The target is the CRISPR-associated endoribonuclease Cas2 from Streptomyces: MPYTYLVAYDIPDDDRRSDISDLLAAHGARVQYSVFEVTLPTKKDVQRLRGTLRRRMDRDEDQIRLYPLPAPVLNELVILGNRRLEERADYWIL

The starting binder is a nanobody: QVQLVESGGGSVQAGGSLRLSCAASGVTSNINWMGWFRQAPGKQREFVAAINVRSGITYYADSVKGRFTITRDNAKNTMYLQMDSLKPEDTAVYYCNAYTRSLGLSASEYWGQGTQVTVSS

Here is the predicted structure of the unmutated complex.
Amino acid sequence: MPYTYLVAYDIPDDDRRSDISDLLAAHGARVQYSVFEVTLPTKKDVQRLRGTLRRRMDRDEDQIRLYPLPAPVLNELVILGNRRLEERADYWIL
Amino acid sequence: QVQLVESGGGSVQAGGSLRLSCAASGVTSNINWMGWFRQAPGKQREFVAAINVRSGITYYADSVKGRFTITRDNAKNTMYLQMDSLKPEDTAVYYCNAYTRSLGLSASEYWGQGTQVTVSS
Repeated sequence: MPYTYLVAYDIPDDDRRSDISDLLAAHGARVQYSVFEVTLPTKKDVQRLRGTLRRRMDRDEDQIRLYPLPAPVLNELVILGNRRLEERADYWIL
Repeated sequence: QVQLVESGGGSVQAGGSLRLSCAASGVTSNINWMGWFRQAPGKQREFVAAINVRSGITYYADSVKGRFTITRDNAKNTMYLQMDSLKPEDTAVYYCNAYTRSLGLSASEYWGQGTQVTVSS
């Protein structure tokens, strides 16, 4: 099984926020306004993503949280409500 | 719900090349990732390469970076692994892998039956 994380961020600067959201979108899907589910094939790739995030954020103004979601947790996920963020034209997820 | 069939394995001399193919069929619309793993006799299965189906971003094990290239033909639901500069250490059964995740609840992993790659000194 690959490595899945829930990534939640609070980034006030518009340019940094856009840059980080584009980076996360390459590895997964936006699930809330400032939250992504990302999936990476190896632990080293997770470490590489973390390094890139650290370089692009402002450590004094920004916060990024990464929560591991192992397969048992993902398989028990409950989603309430019908709102769909994945329907944005530039971020279609299969 | 997803069937994966590998092809393209065989025997080659060190320094040679092979191209593996993996055709996906069945319910393929929720495939998020496709990839390759390999297993040599007496060793654990190890990651080789993967591609994100939507974004096209690729990932490689350090041992194959610069020598192997993963690509996907979206129209044919087929993934390829171009293996160049092959070494005897690359000898293994290569398995195609797919990971499905819909927006919703389930995540599943699918595996092919494997194709043998043998690299002679």

Numbering is sequential along each chain, not by an antibody scheme. The site spans target residues Ala25 to Ala29 and Glu37 to Arg48, with Met1, Pro2, Leu74 and Asn75 alongside. Binder Trp33, Phe47 and Tyr59 gather around target Pro41, while binder Asp62 forms salt bridges with target Lys44 and Arg48. From CDR3, binder Arg101 pairs with target Glu37.

All structures here are predicted, and every binding outcome is computed from them rather than measured. Each candidate is compared with the template, the best design so far.

## Candidate 1

N52R is predicted to make the binder bind better. In CDR2, Asn52 only grazes the target. The longer arginine hydrogen-bonds to the backbone of target His27 and Thr39 and forms a salt bridge with target Asp90, which plausibly explains the gain, although the pose also shifts. This candidate becomes the template.

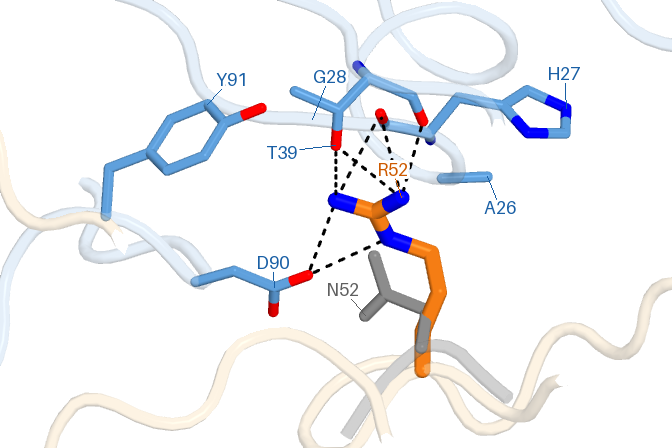
N52R, with the old side chain gray, the new one orange, and target residues including His27, Thr39 and Asp90 blue. Each close-up shows one of several predicted models, with close polar atoms joined by dashes; only those that persist from model to model count as bonds in the text.

## Candidate 2

The W33D+L103R+S106P variant is a weaker predicted binder than the template. In CDR1, Asp33 loses the tryptophan's packing on target Pro2. In CDR3, Pro106 settles against target Asn75, and Arg103 reaches the backbone of target Gly81 but sits near the like charge of target Arg84. The pose shifts, and lost packing or repulsion may outweigh the new contacts.

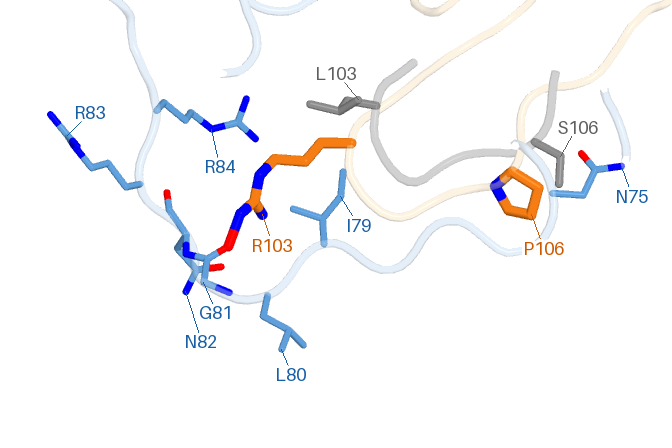
L103R and S106P with target Asn75, Ile79, Gly81 and Arg84.

## Candidate 3

There is reason to expect that N32L+R52N weakens binding. Binder Asn52 hydrogen-bonds to the backbone of target Ala26 but gives up the arginine's contacts, and CDR1 Leu32 loses the asparagine's hold on target Asp90. The result fits a benefit from arginine at 52, though either substitution could contribute.

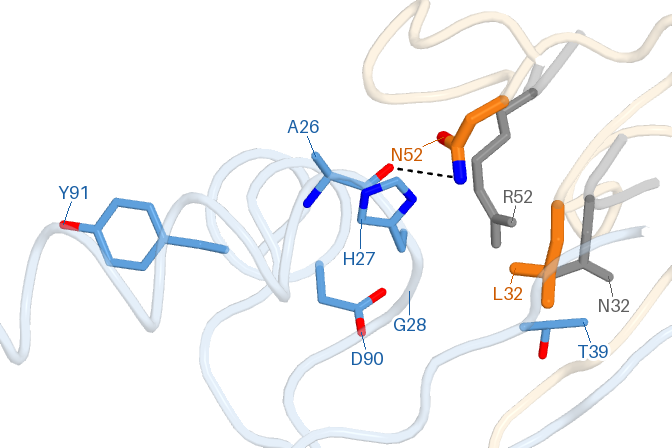
R52N and N32L with target Ala26, His27, Thr39 and Asp90.

## Candidate 4

N32T+Y99F+E109G makes the modelled binding worse. Binder Phe99 rests on target Pro2 and Thr39 as the tyrosine does, so the other substitutions look likelier causes. Binder Thr32 lets go of target Asp90, and Gly109 in CDR3 has no side chain to lay against target Met1 and Pro2.

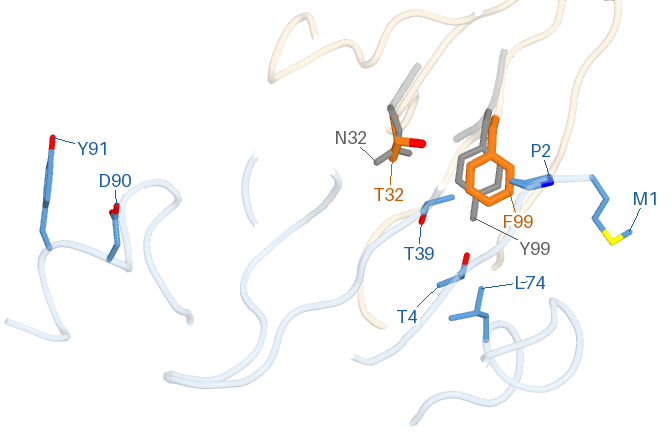
Y99F and N32T with target Pro2, Thr39 and Asp90.

## Candidate 5

The N30M+N32H+R54D variant is computed to be a weaker binder than the template. Binder position 30 makes no lasting contact either way. Binder His32 loses the hydrogen bond to target Asp90, and Asp54 in CDR2 loses the arginine's contacts with target Arg88 and Ala89. Nearby CDR2 contacts also lapse, so the cost may be spread widely.

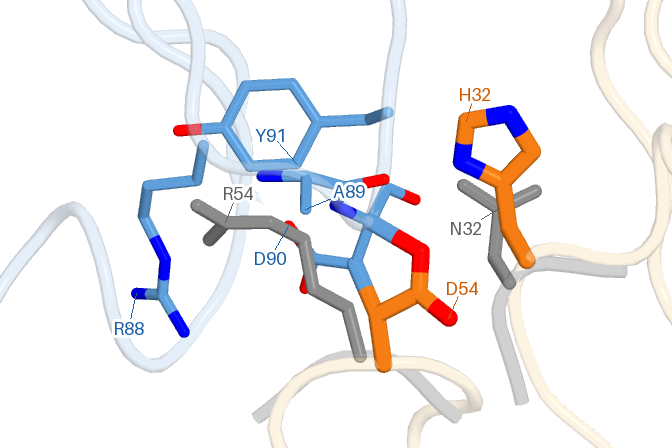
R54D and N32H with target Arg88 through Tyr91.

## Candidate 6

S102T can be expected to make binding neither stronger nor weaker. In CDR3, Ser102 merely brushes target Tyr91, and threonine finds no stable partner. The salt bridge from binder Arg52 to target Asp90 disappears without evident cost, suggesting that it is dispensable. The template keeps serine.

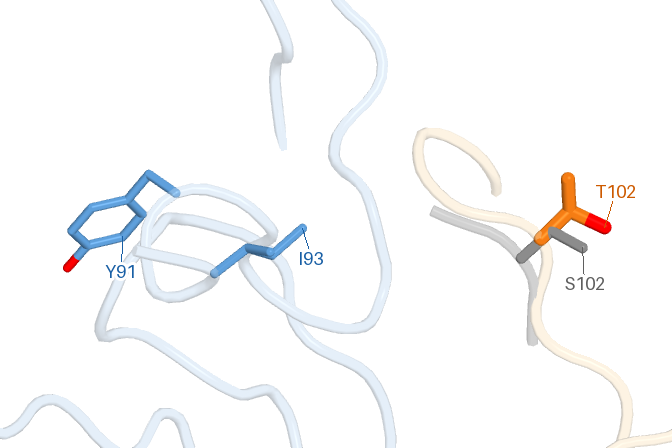
S102T with target Tyr91 and Ile93.

## Candidate 7

N32V+S55E+I57V makes the binder bind better in the prediction. In CDR2, Glu55 lies against target Ala26, replacing the serine's hydrogen bond to that backbone, and Val57 preserves the isoleucine's contact there. Binder Val32 releases target Asp90, while binder Trp33 regains target Pro41. The contacts do not clearly explain the gain, and no substitution can take sole credit. All three enter the template.

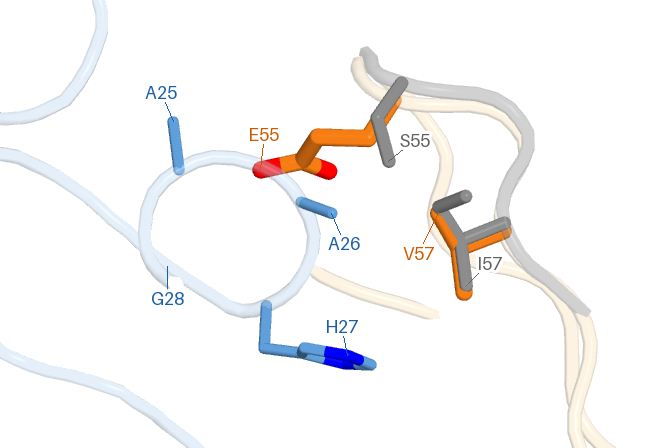
S55E and I57V with target Ala25 through Gly28.

## Candidate 8

The S102M variant is about equal to the template in predicted binding. Neither serine nor methionine at this CDR3 position engages the target consistently, so the added hydrophobic surface probably goes unused. The template stays.

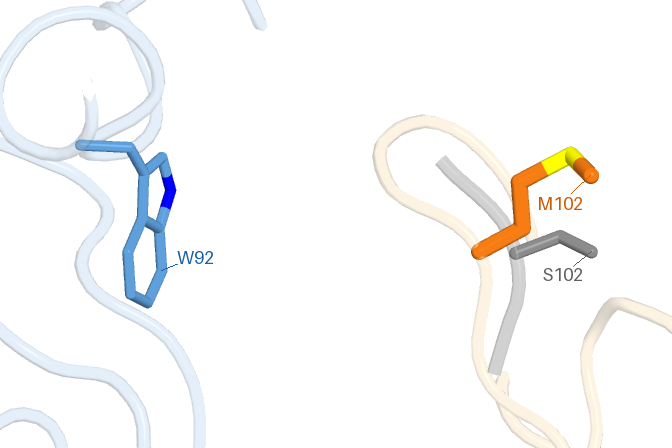
S102M with target Trp92.

## Candidate 9

There is reason to expect that W33F+G104D leaves binding much the same. Binder Phe33 keeps the tryptophan's contacts with target Pro2 and Pro41 and adds Thr39, so a smaller ring seems sufficient. Position 104 in CDR3 has no steady partner before or after. Neither substitution is adopted here.

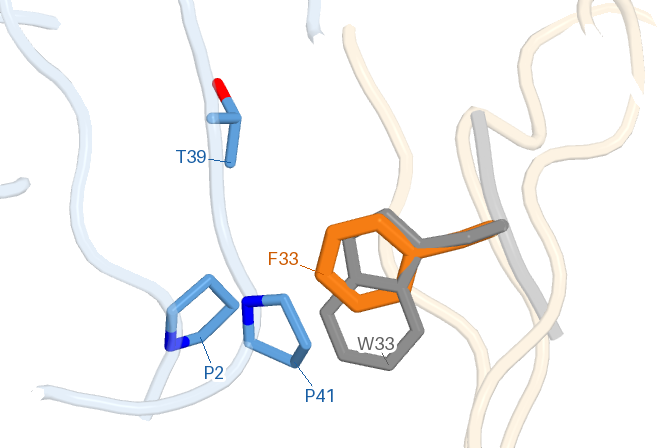
W33F with target Pro2, Thr39 and Pro41.

## Candidate 10

W33S+L103H is predicted to make the binder bind far worse. Binder Ser33 loses the ring's packing on target Pro2 and Pro41, and binder His103 meets target Arg84 where the leucine meets target Trp92. Prolines pair well with aromatic faces, so lost nonpolar packing is a reasonable explanation. As in candidate 2, however, positions 33 and 103 change together and cannot be separated.

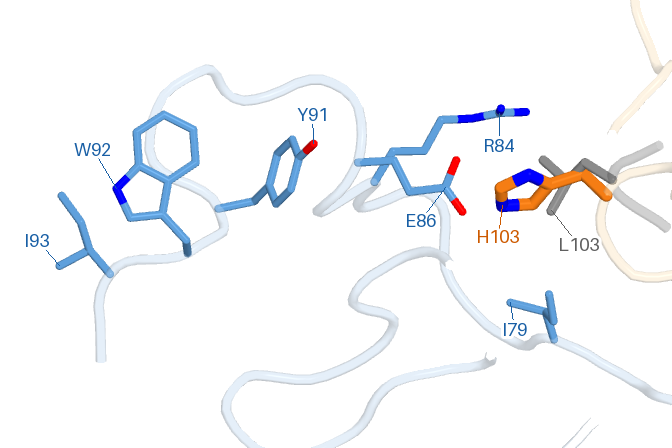
L103H with target Ile79, Arg84 and Trp92.

## Candidate 11

The S29G+V57F+Y59F variant is a far weaker predicted binder than the template. It cannot be placed reliably on the target, so only the old contacts offer clues. Binder Tyr59 hydrogen-bonds to target His27, which phenylalanine cannot do without a hydroxyl. A ring at binder position 57 might also crowd target Ala26, and glycine at 29 might loosen CDR1.

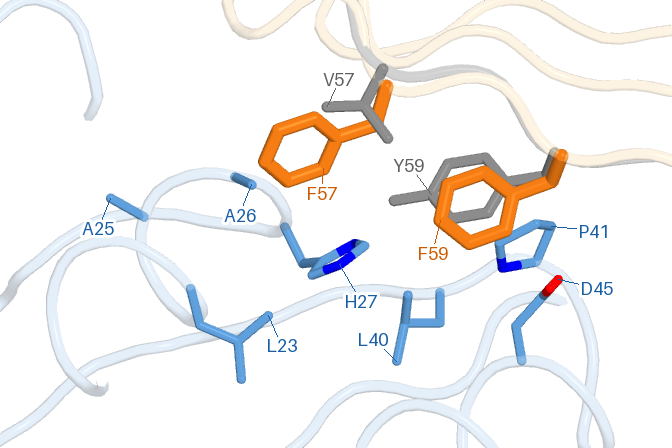
Y59F and V57F, laid onto the template's pose, with target Ala26, His27, Pro41 and Asp45.

## Candidate 12

N30W+E55V+L103I is expected to weaken binding. Binder Asn30 and Leu103 both lean on target Trp92, and neither replacement does so, with Ile103 moving to target Ile79. Binder Val55 only skims target Ala26. The pose shifts too, leaving several possible causes.

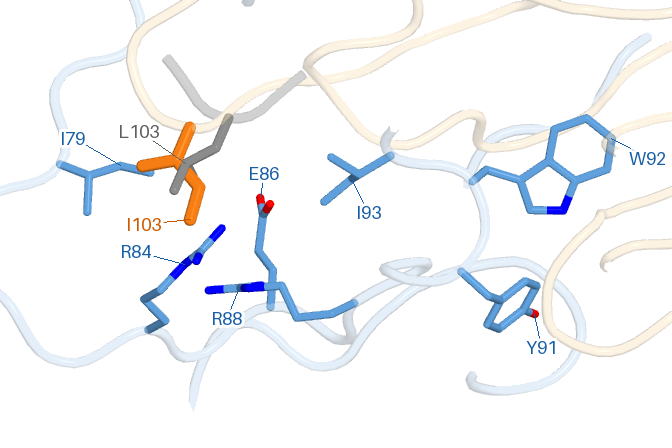
L103I with target Ile79 and Trp92.

## Candidate 13

R54E makes no appreciable difference to computed binding. In this template, binder Arg54 has only glancing contact with target Ala25, Gly28 and Asp90, and glutamate has none that persists. Tolerance of a charge reversal suggests that this side chain now contributes little. Arginine stays.

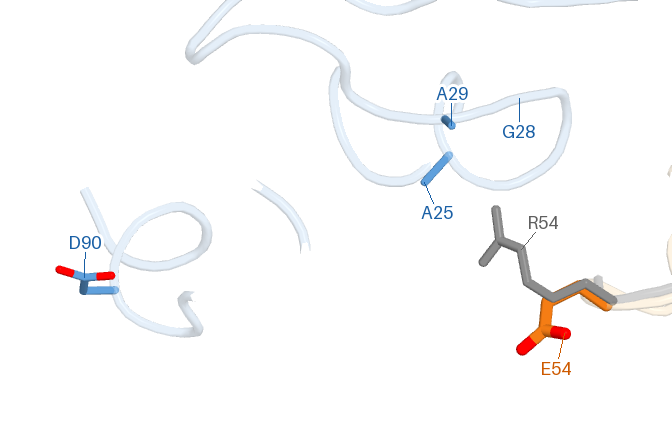
R54E with target Ala25, Gly28 and Asp90.

## Candidate 14

The R54G+S106D variant is modelled as a weaker binder than the template. Both positions lose only faint contacts, including that of binder Ser106 with target Asn75, but binder Glu55 also comes away from target Ala26. Since glutamate is tolerated at 54, losing the positive charge is an unlikely cause. Glycine may loosen CDR2, or aspartate may suit position 106 poorly.

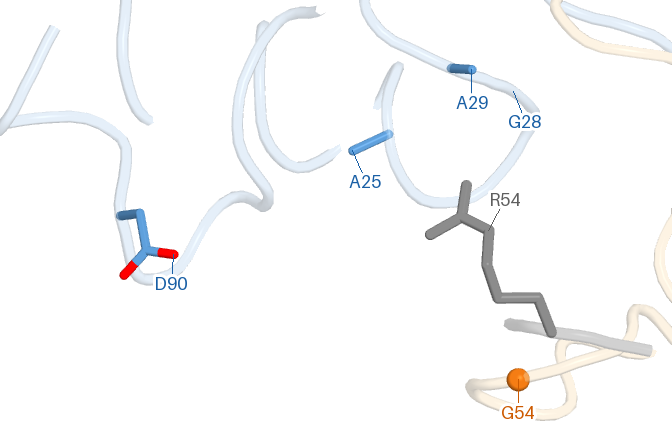
R54G with target Ala25, Gly28 and Asp90.

## Candidate 15

There is reason to expect that R52G+R101Y+E109D makes binding far weaker. No dependable pose emerges, so the new contacts are unknown. The substitutions remove the side chain of binder Arg52, with its hydrogen bonds to the target backbone, and that of binder Arg101, with its salt bridge to target Glu37. Either loss seems more serious than shortening binder Glu109, which here hardly reaches target Met1 and Pro2.

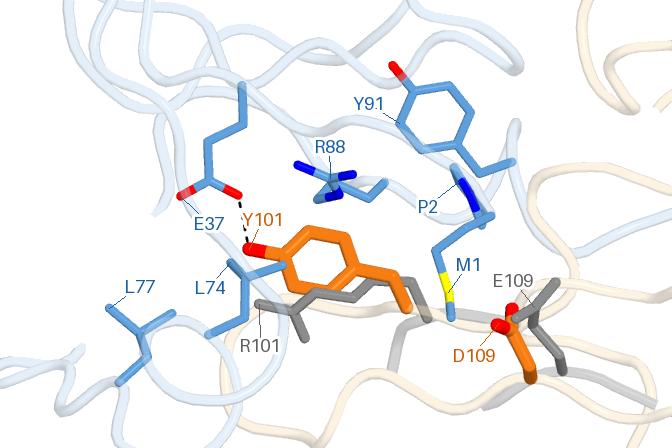
R101Y and E109D with target Met1, Pro2, Glu37 and Leu74.

## Candidate 16

W33F+L105G is predicted to make the binder bind better. Binder Phe33 again adds target Thr39 to the contacts with Pro2 and Pro41. In CDR3, Leu105 has no regular partner, whereas Gly105 lightly touches target Leu74 and Leu77. W33F is neutral alongside G104D, so glycine may help by letting the loop settle, but neither substitution is tested alone. Both are kept.

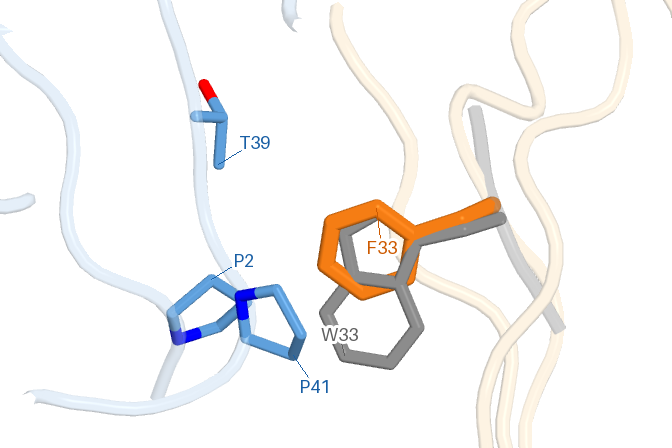
W33F with target Pro2, Thr39 and Pro41.

## The final design

The best design is candidate 16, carrying N32V+W33F+N52R+S55E+I57V+L105G. Its interface is confidently modelled, and its predicted binding is far better than that of the starting binder.

Its sequence is: QVQLVESGGGSVQAGGSLRLSCAASGVTSNIVFMGWFRQAPGKQREFVAAIRVREGVTYYADSVKGRFTITRDNAKNTMYLQMDSLKPEDTAVYYCNAYTRSLGGSASEYWGQGTQVTVSS

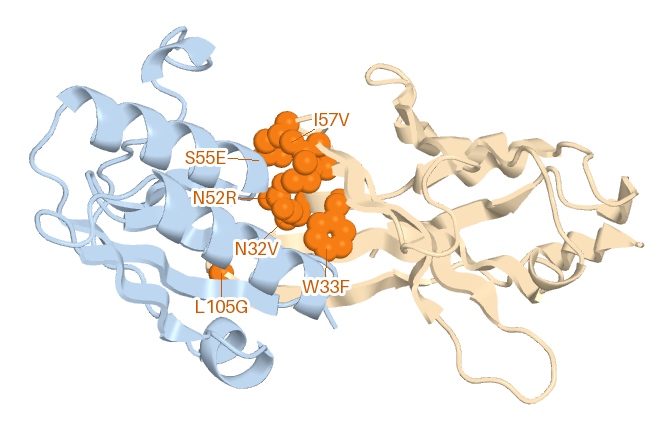
The final complex, with the target pale blue, the binder pale orange, and side chains that differ from the start as orange spheres.

## What this target wants

The predictions favor aromatic rings around target Pro2 and Pro41, supplied by binder Phe33, Phe47, Tyr59 and Tyr99, with Tyr59 also hydrogen-bonding to target His27. They favor arginine at binder position 52, long enough to reach the backbone of target His27 and Thr39; this is the only gain traced to a single substitution. Binder Glu55 and Val57 against target Ala26, and Gly105 in CDR3, are favored within combinations.

The salt bridges from binder Asp62 to target Lys44 and Arg48, and from binder Arg101 to target Glu37, appear in both the starting and final designs, though neither is tested in isolation. Binder positions 54 and 102 tolerate the single substitutions tried.

The predictions disfavor combinations that put a small polar residue at binder position 33, replace Leu103, remove Arg52 or Arg101, or pair a bulky residue at 57 with loss of the Tyr59 hydroxyl.